Substitutions in an antibody Fv modelled against Immunity protein 53

The target was Immunity protein 53 of an Actinomycetes polymorphic toxin system, or one domain of it: MIRFDLAEFAAAVHRCAPRWERAGIRWTLTFGPEYDKPAAWVDCETGDSTGHLIVWTSGEAELDTADLTTGIVHPTHYDLTGPQELHTCLDELTNRLTGTV

The starting Fv was: VH: DVQLQESGPSLVKPSQTLSLTCSVTGDSTKIYDVSWIRKFPGNRLEYMGYVNNLGKTNYNPSLKSRISITRDTSKNQYYLDLNSVTTEDTATYYCANDINFYWGQGTLVTVSA VL: DIVLTQSPATLSVTPGNSVSLSCRASQSVGYDLHWYQQKSHESPRLLIKFASILESGIPSRFSGSGSGTDFTLSINSVETEDFGMYFCQQLLKDPSTFGGGTKLEIK

Predicted structure:
């Protein structure tokens, strides 16, 4: 079992936050309960879309984005092995929120 | 695709205001921020500032008393005004979108008497 | 302001050889470091975003590495279309800043 450091996820989110804030994207970082399989997640909102990226200490991650005008949800699963994949996940979250595929 | 296109005068006299327009076009054109960047002779790049989709602006402190970035969302246009220009403001001016890394083609503005 | 220092200022290379370009930040930018190529009379072309993510449509001979303050752009087997200026940019702290550039030229 790979143990993924949620502090690294938090740091990556905080490094993305200026990009989101300068574009007017609201964001919130949350840490879940510290038992069994801990997780942390970031929620983002643009008025027309939302995104949710959750990362577990197992290295699993889930990205869910939704278009609020159509109700369409786009889920993607990741198995993280290192910090580079965090940046890829966060870039994908951003691209979906801003209408870039 | 999204495209950004700068327009405005190529020659401005010292002490005047340099005014440029960035027009955003393309299918499903939703853009969350527009920034202005200039390249001086000698290849030095300077980030001038941005405006975002909420109307918030941020200006490079080196320019803050002279710069204004505004938008007209009904026309999907973004504007740069730089007051009291000197020959040191001669540069190629770009509009850009930081969150998705789009760049316009650039427009050369010469400040000369 | 975060100062980005690129080195060398000029890099002469024979096509087919490999090169590395350096960008160093005056304070940590994490992974918020982006690489551009700019040829004469063109707008900057994004090559690498967030230190290491290759932009769609960019040849795989380009790669990026690093984090914090020390970043590298690598070009394996340089081709003649690769000659031009290369810039790094950080978007972490306002104002965003660029490096002074590296000119890649034929030896």
């Amino acid at each position: 079992m790979i143990r993924f450091d949620l502090a690294e996820f938090a740091a990556a989110v905080h490094r993305c936050a200026p990009r989101w804030e300068r574009a007017g994207i609201r964001w919130t970082l949350t840490f879940g309960p510290e038992y069994d399989k801990p997780a942390a997640w970031v929620d983002c909102e643009t008025g027309d879309s939302t995104g949710h990226l959750i990362v577990w200490t197992s290295g699993e991650a889930e990205l869910d984005t939704a278009d609020l005008t159509t109700g369409i949800v786009h889920p993607t699963h990741y198995d993280l092995t290192g910090p580079q994949e965090l940046h890829t996940c966060l870039d994908e979250l951003t691209n979906r929120l801003t209408g870039t595929v | 695709d999204v495209q950004l296109q700068e327009s405005g005068p190529s020659l401005v006299k010292p002490s005047q205001t340099l005014s440029l327009t960035c027009s955003v076009t393309g299918d499903s054109t939703k853009i969350y921020d527009v920034s202005w960047i200039r390249k001086f002779p000698g290849n030095r790049l300077e980030y001038m500032g941005y405006v975002n989709n909420l109307g918030k602006t941020n200006y490079n402190p080196s320019l803050k008393s002279r710069i204004s970035i505004t938008r007209d969302t009904s026309k999907n246009q973004y504007y740069l005004d730089l007051n009291s220009v000197t020959t040191e403001d001669t540069a190629t001016y770009y509009c850009a979108n930081d969150i998705n890394f789009y760049w316009g083609q650039g427009t050369l503005v010469t400040v000369s008497a | 302001d975060i100062v980005l220092t690129q080195s060398p200022a000029t890099l002469s290379v024979t096509p087919g050889n490999s090169v590395s370009l350096s960008c160093r930040a005056s304070q940590s930018v994490g992974y918020d470091l982006h690489w551009y190529q700019q040829k004469s009379h063109e707008s900057p072309r994004l090559l690498i975003k967030f230190a290491s993510i290759l932009e769609s449509g960019i040849p795989s001979r380009f790669s990026g590495s690093g984090s914090g303050t020390d970043f590298t752009l690598s070009i394996n087997s340089v081709e003649t279309e690769d000659f031009g200026m290369y810039f790094c940019q950080q978007l972490l702290k306002d104002p965003s800043t660029f490096g002074g550039g590296t000119k890649l030229e034929i030896k």

The site comprised helical residues from Arg15 to Ala23 and from Pro83 to Thr98, with neighbouring loops. Binder residues are marked heavy or light and numbered sequentially along each chain; unmarked residues belong to the target. All structures and outcomes were computed, and no affinity was measured. Each step was compared with the parent sequence, the best design up to that point.

Step 1 examined heavy Y32F + light L54F + light L91Y. Heavy Tyr32 lay against Ala23, Thr46 and Thr98, light Leu54 made no persistent contact, and light Leu91 hydrogen-bonded through its backbone to Arg22. Predicted binding was enhanced, and the variant became the parent sequence. In a shifted pose, heavy Phe32 reached Ile25, light Phe54 gained packing and a backbone hydrogen bond with Gln84, and light Tyr91 packed against Arg19 and Arg22. The added aromatic contacts probably helped, although no substitution was isolated.

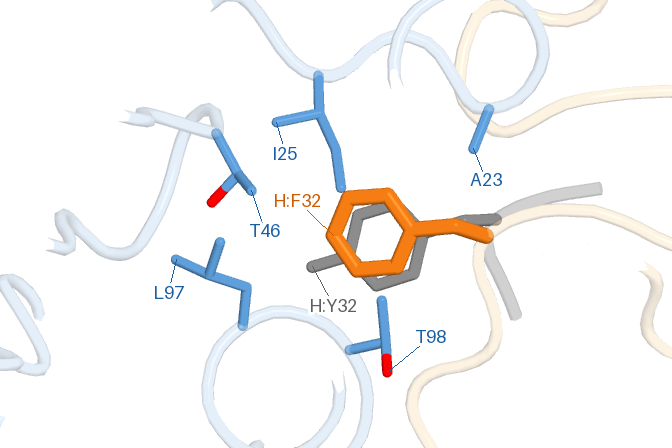
Heavy Y32F near Ile25, Thr46 and Thr98, with the old side chain gray, the new one orange and target residues blue. Each close-up shows one of several predicted models, with close polar atoms joined by dashes; the discussion ignores those that don't recur across predictions.

In step 2, light F54V + light Y91W changed the rings contacting Gln84 and the Arg19/Arg22 pair. The variant was predicted to bind less strongly than the parent sequence. The pose shifted, light Val54 lost Gln84, and light Trp91 kept only Arg22. Valine may have been too short, or tryptophan too bulky.

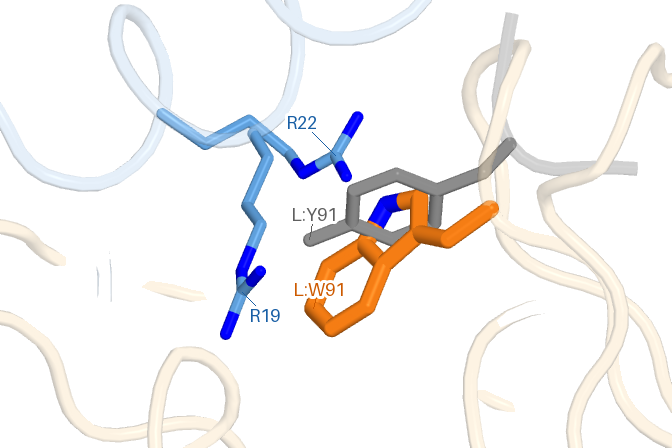
Light Y91W beside Arg19 and Arg22.

Step 3 tested heavy I99N + light L92N. Heavy Ile99 packed against Arg19, Trp20, Ala23, Thr94 and Thr98, while light Leu92 made a backbone hydrogen bond to Arg22. Scoring suggested much poorer binding, and no reliable pose emerged. A polar amide plausibly suited the largely nonpolar surroundings of heavy 99 poorly.

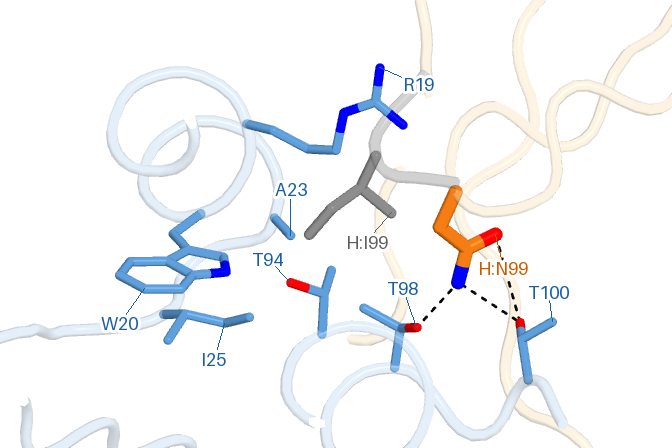
Heavy I99N near Arg19, Trp20, Ala23 and Thr94.

Step 4 examined heavy I99F + heavy N100D + light F54L, altering that same packing, a hydrogen bond to Thr98 and the Gln84 contact, respectively. Predicted binding was sharply diminished, and the Fv could not be placed with confidence. Crowding by the ring at heavy 99 was one possible cause.

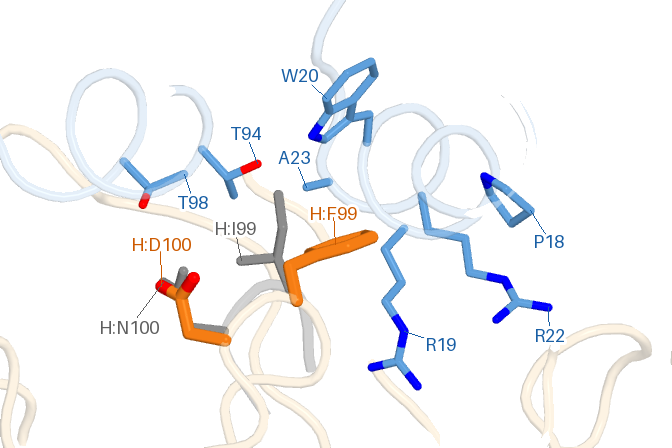
Heavy I99F + heavy N100D near Arg19, Trp20 and Thr98, overlaid on the parent pose.

In step 5, heavy K30T + heavy I99T replaced a lysine that grazed Asp48 and the target's C-terminal end, and the isoleucine beside Trp20. The variant was expected to bind less strongly. Heavy Thr30 remained peripheral, and heavy Thr99 packed only against Arg19, probably being too small and polar to fill the space.

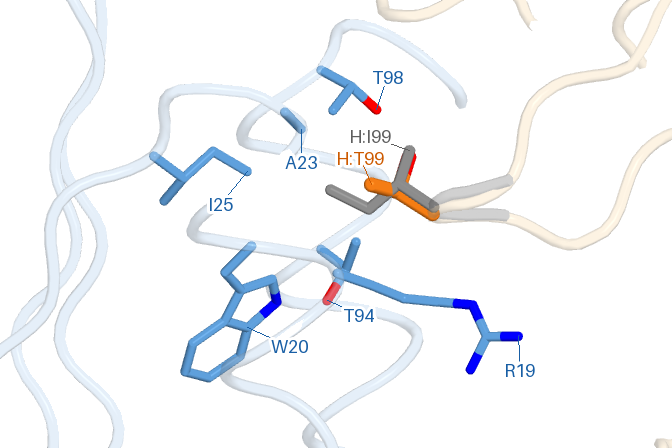
Heavy I99T near Arg19, Trp20, Ala23 and Thr94.

Step 6 tested heavy N100D + light D94Q, at residues that hydrogen-bonded to Thr98 and formed a salt bridge with Arg22, respectively. Scoring suggested far poorer binding. Heavy Asp100 only brushed Asn95, and light Gln94 only brushed Arg22. Losing both polar interactions was a likely cause, since glutamine lacks the charge to pair with arginine.

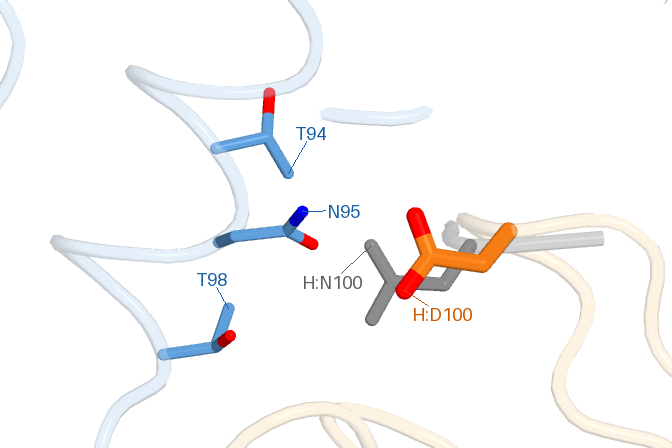
Heavy N100D near Thr94, Asn95 and Thr98.

Step 7 examined heavy F32D + light Y91L + light K93S. The heavy ring contacted Ile25, Thr46 and Thr98, the light ring contacted Arg19 and Arg22, and the lysine grazed Arg22. Predicted binding was greatly diminished. Heavy Asp32 kept only Thr98, light Leu91 scarcely reached the arginines, and light Ser93 had no lasting contact. The lost aromatic packing probably mattered.

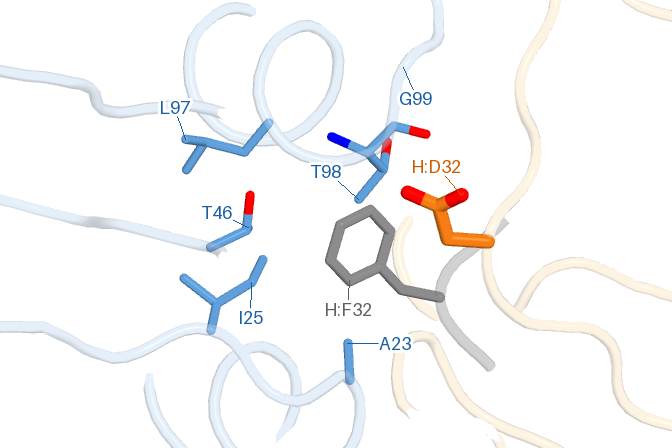
Heavy F32D near Ile25, Thr46 and Thr98.

In step 8, heavy I99L + light D94E changed the isoleucine beside Trp20 and the aspartate paired with Arg22. The variant was predicted to bind more strongly and became the parent sequence. Heavy Leu99 kept the isoleucine's contacts and added Ile25, whereas light Glu94 only grazed Arg22 in this model and heavy Asn100 lost its hydrogen bond. Leucine's different branching may have fitted better, though the substitutions were not separated.

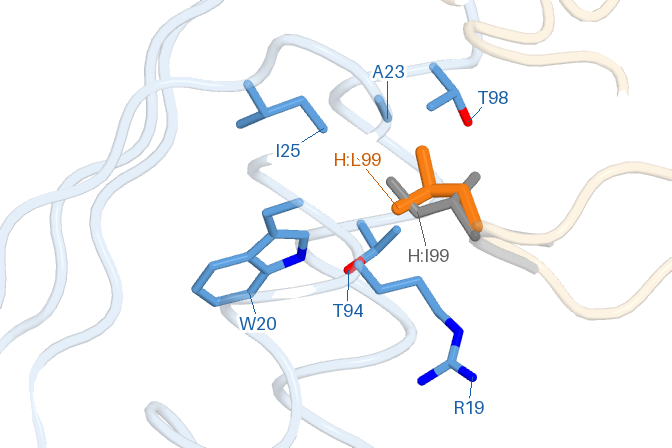
Heavy I99L near Trp20, Ala23, Ile25 and Thr94.

Step 9 tested heavy Y50P + light I53T. The tyrosine rested on Arg22, and the isoleucine on Pro83, Gln84 and His87. Scoring suggested much poorer binding, without a dependable pose. Both replacements offered less packing surface, and proline may also have distorted the backbone.

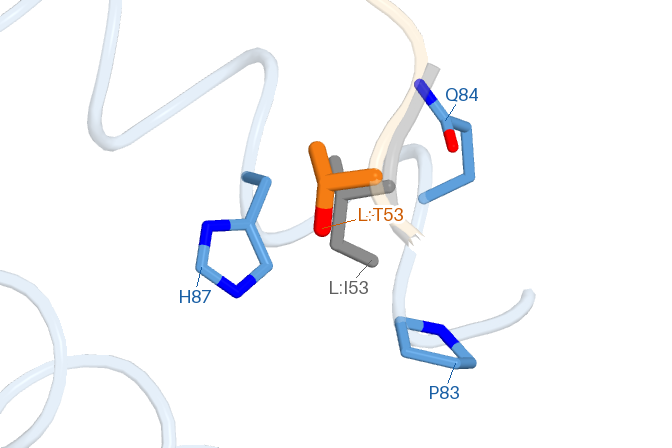
Light I53T near Pro83, Gln84 and His87, overlaid on the parent pose.

Step 10 examined heavy F32Y + light K49R. The phenylalanine contacted Ile25, Thr46, Leu97 and Thr98, and the lysine formed a salt bridge with Asp91. Predicted binding was sharply diminished. Light Arg49 preserved the bridge, but heavy Tyr32 kept only Thr98, and light Phe54 lost its packing on Gln84. Consistent with step 1, a hydroxyl seemed unwelcome near the nonpolar Ile25 and Leu97.

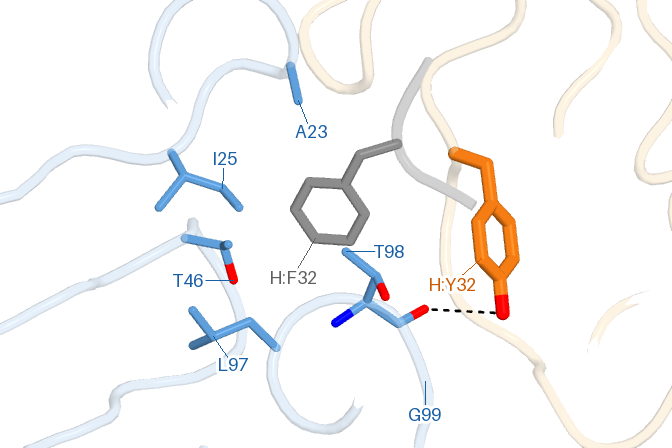
Heavy F32Y near Ile25, Thr46, Leu97 and Thr98.

In step 11, heavy F32M + heavy D33E + light F50I changed that same heavy ring, an aspartate against Ala23, and a ring against Arg15 and His87. The variant was expected to bind less strongly. Heavy Glu33 kept Ala23, but heavy Met32 lost Ile25 and Leu97, and light Ile50 lost His87. Aliphatic chains apparently covered these surfaces less well than rings.

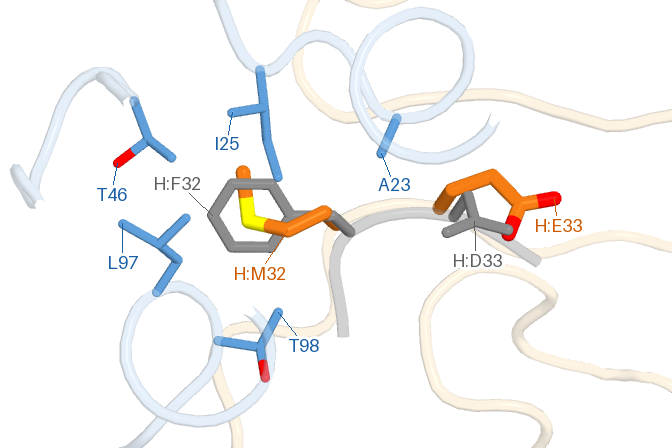
Heavy F32M + heavy D33E near Ala23, Ile25, Thr46 and Thr98.

Step 12 tested heavy L99A + light Y91S, at the leucine beside Trp20 and the tyrosine against Arg22. Scoring suggested far poorer binding. The pose shifted, heavy Ala99 kept only Thr98, and light Ser91 hardly reached Arg22. New polar contacts elsewhere, including a salt bridge from heavy Asp98 to Arg22, apparently could not offset the lost packing.

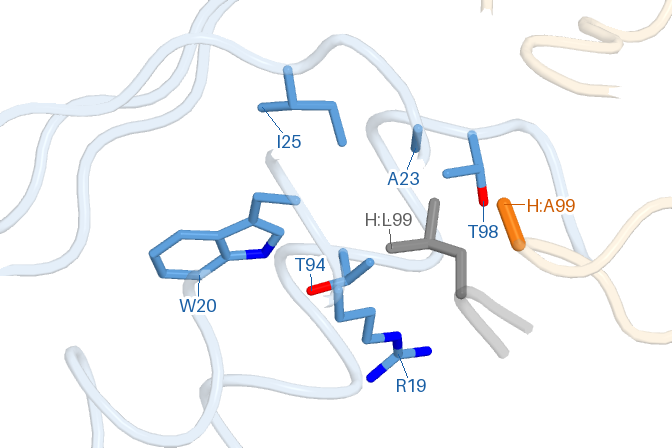
Heavy L99A near Arg19, Trp20, Ala23 and Thr98.

Step 13 examined heavy N53F + heavy D98W, at residues with backbone hydrogen bonds to Ala23 and Arg19, respectively. Predicted binding was greatly diminished, and the pose was uncertain. Large rings may not have fitted where the chains approached so closely.

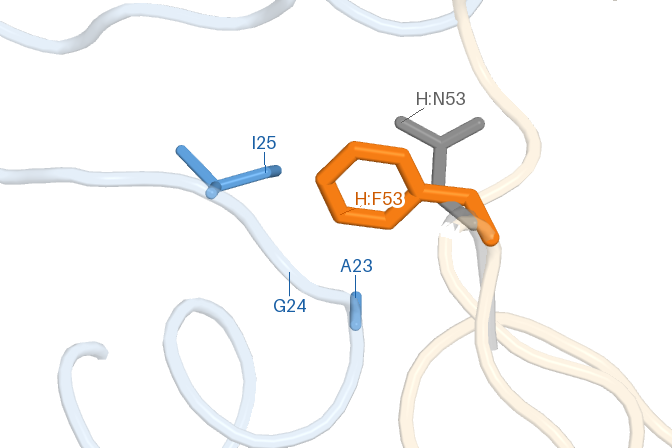
Heavy N53F near Ala23, Gly24 and Ile25, overlaid on the parent pose.

In step 14, heavy K30Y + heavy D33L replaced a lysine now paired with Asp48 and the aspartate against Ala23. The variant was predicted to bind more strongly and became the parent sequence. Heavy Tyr30 only brushed Thr98 and heavy Leu99 lost Ile25, but heavy Leu33 packed against Arg19, Arg22 and Ala23. Nonpolar contact with the alanine and the arginines' hydrocarbon stems may have outweighed the lost salt bridge.

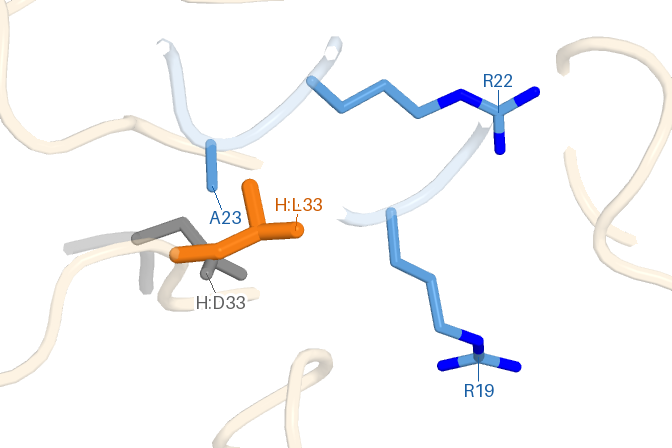
Heavy D33L beside Arg19, Arg22 and Ala23.

Step 15 tested heavy N52P + heavy F101Y + light I53K. The asparagine hydrogen-bonded to the Arg22 backbone and touched Ala23, the phenylalanine contacted Arg19, and the isoleucine contacted Pro83, Gln84 and His87. Scoring suggested much poorer binding. In a different pose, heavy Pro52 and heavy Tyr101 had no stable contacts, while light Lys53 paired with Asp5 and Glu8. These bridges apparently did not compensate for the original contacts.

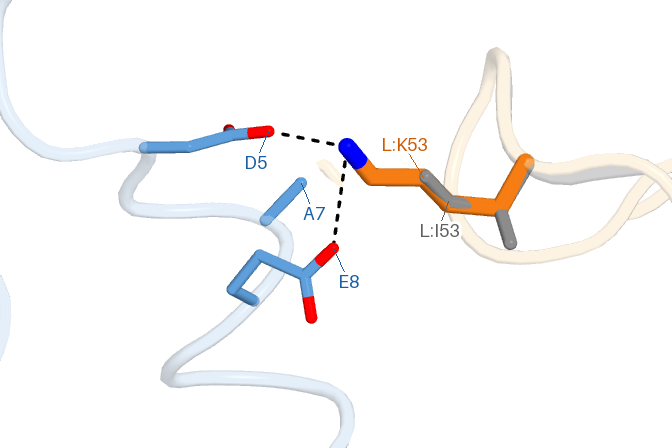
Light I53K near Asp5, Ala7 and Glu8, with the parent overlaid on the new pose.

Step 16 examined heavy Y30S + heavy N52R + light F50Y, at residues that grazed Thr98, contacted Arg22 and Ala23, and packed against Arg15 and His87, respectively. Predicted binding was sharply diminished. Each replacement kept those contacts, so they did not explain the result. Elsewhere, heavy Leu33 lost Arg19 and heavy Tyr50 lost Arg22, perhaps disturbed by the long, positively charged heavy Arg52.

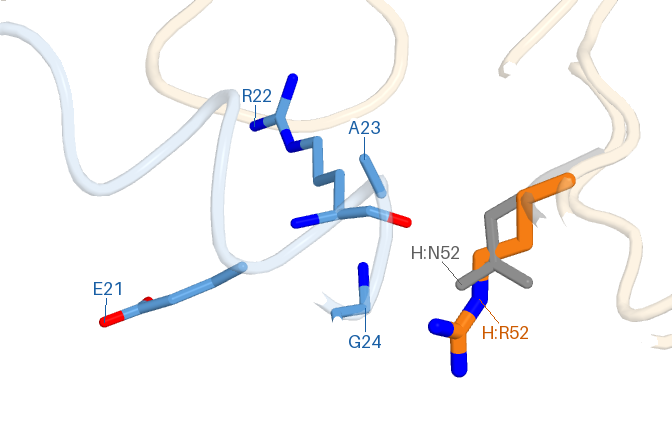
Heavy N52R near Glu21, Arg22, Ala23 and Gly24.

In step 17, light F54N + light E94Y changed the ring on Gln84 and the glutamate, which in this parent formed a salt bridge with Arg22. The variant was expected to bind far less strongly, and no convincing pose was found. Loss of either the ring or the charge could have been responsible.

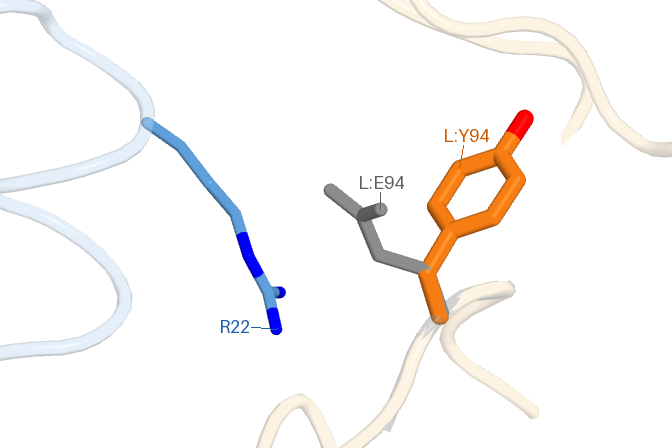
Light E94Y beside Arg22, overlaid on the parent pose.

Step 18 tested heavy F101D + light Y91W. Both original rings packed against Arg19, and the tyrosine also contacted Arg22. Scoring suggested much poorer binding, with no reliable pose. Aspartate probably could not replace ring packing despite its complementary charge, and tryptophan had also accompanied a predicted loss in step 2.

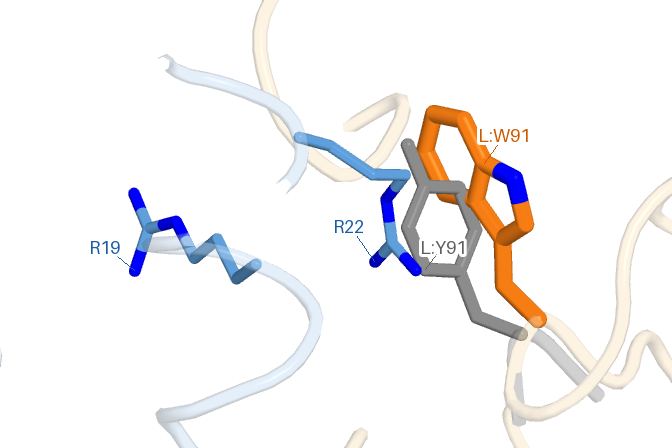
Light Y91W near Arg19 and Arg22.

The best design overall came from step 14 and carried heavy K30Y + Y32F + D33L + I99L and light L54F + L91Y + D94E. Its modelled interface was confident, and its predicted binding was far better than that of the starting Fv.

Its sequence was: VH: DVQLQESGPSLVKPSQTLSLTCSVTGDSTYIFLVSWIRKFPGNRLEYMGYVNNLGKTNYNPSLKSRISITRDTSKNQYYLDLNSVTTEDTATYYCANDLNFYWGQGTLVTVSA VL: DIVLTQSPATLSVTPGNSVSLSCRASQSVGYDLHWYQQKSHESPRLLIKFASIFESGIPSRFSGSGSGTDFTLSINSVETEDFGMYFCQQYLKEPSTFGGGTKLEIK

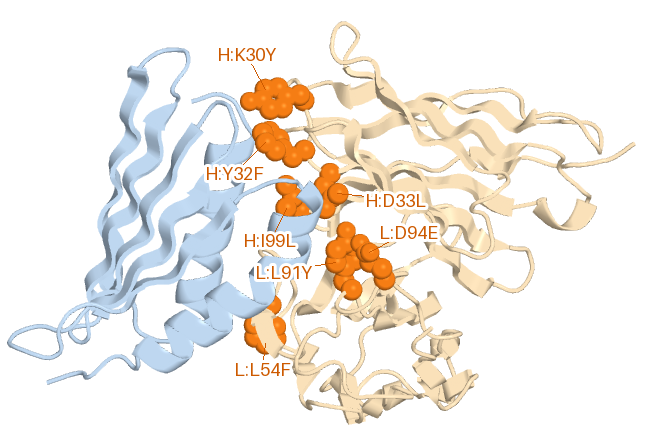
The final complex, with the target pale blue, the binder pale orange and side chains differing from the start as orange spheres.

Although substitutions were always tested in groups, the predictions favored close nonpolar packing around Arg19, Arg22 and Ala23. This came from leucines at heavy 33 and heavy 99, the latter also reaching Trp20 and Thr94, and from rings at heavy 50, heavy 101 and light 91, where tyrosine was preferred. They favored phenylalanine at heavy 32 against Thr46 and Thr98, and light Phe50, light Ile53 and light Phe54 across Arg15, Pro83, Gln84 and His87. The favored designs also retained heavy Asn52 at the Arg22 backbone, an acid at light 94 for Arg22, and light Lys49 for Asp91. The predictions argued against small, polar or aromatic residues at heavy 99, tryptophan or smaller residues at light 91, proline at heavy 50 or heavy 52, and trading packing side chains for charged ones.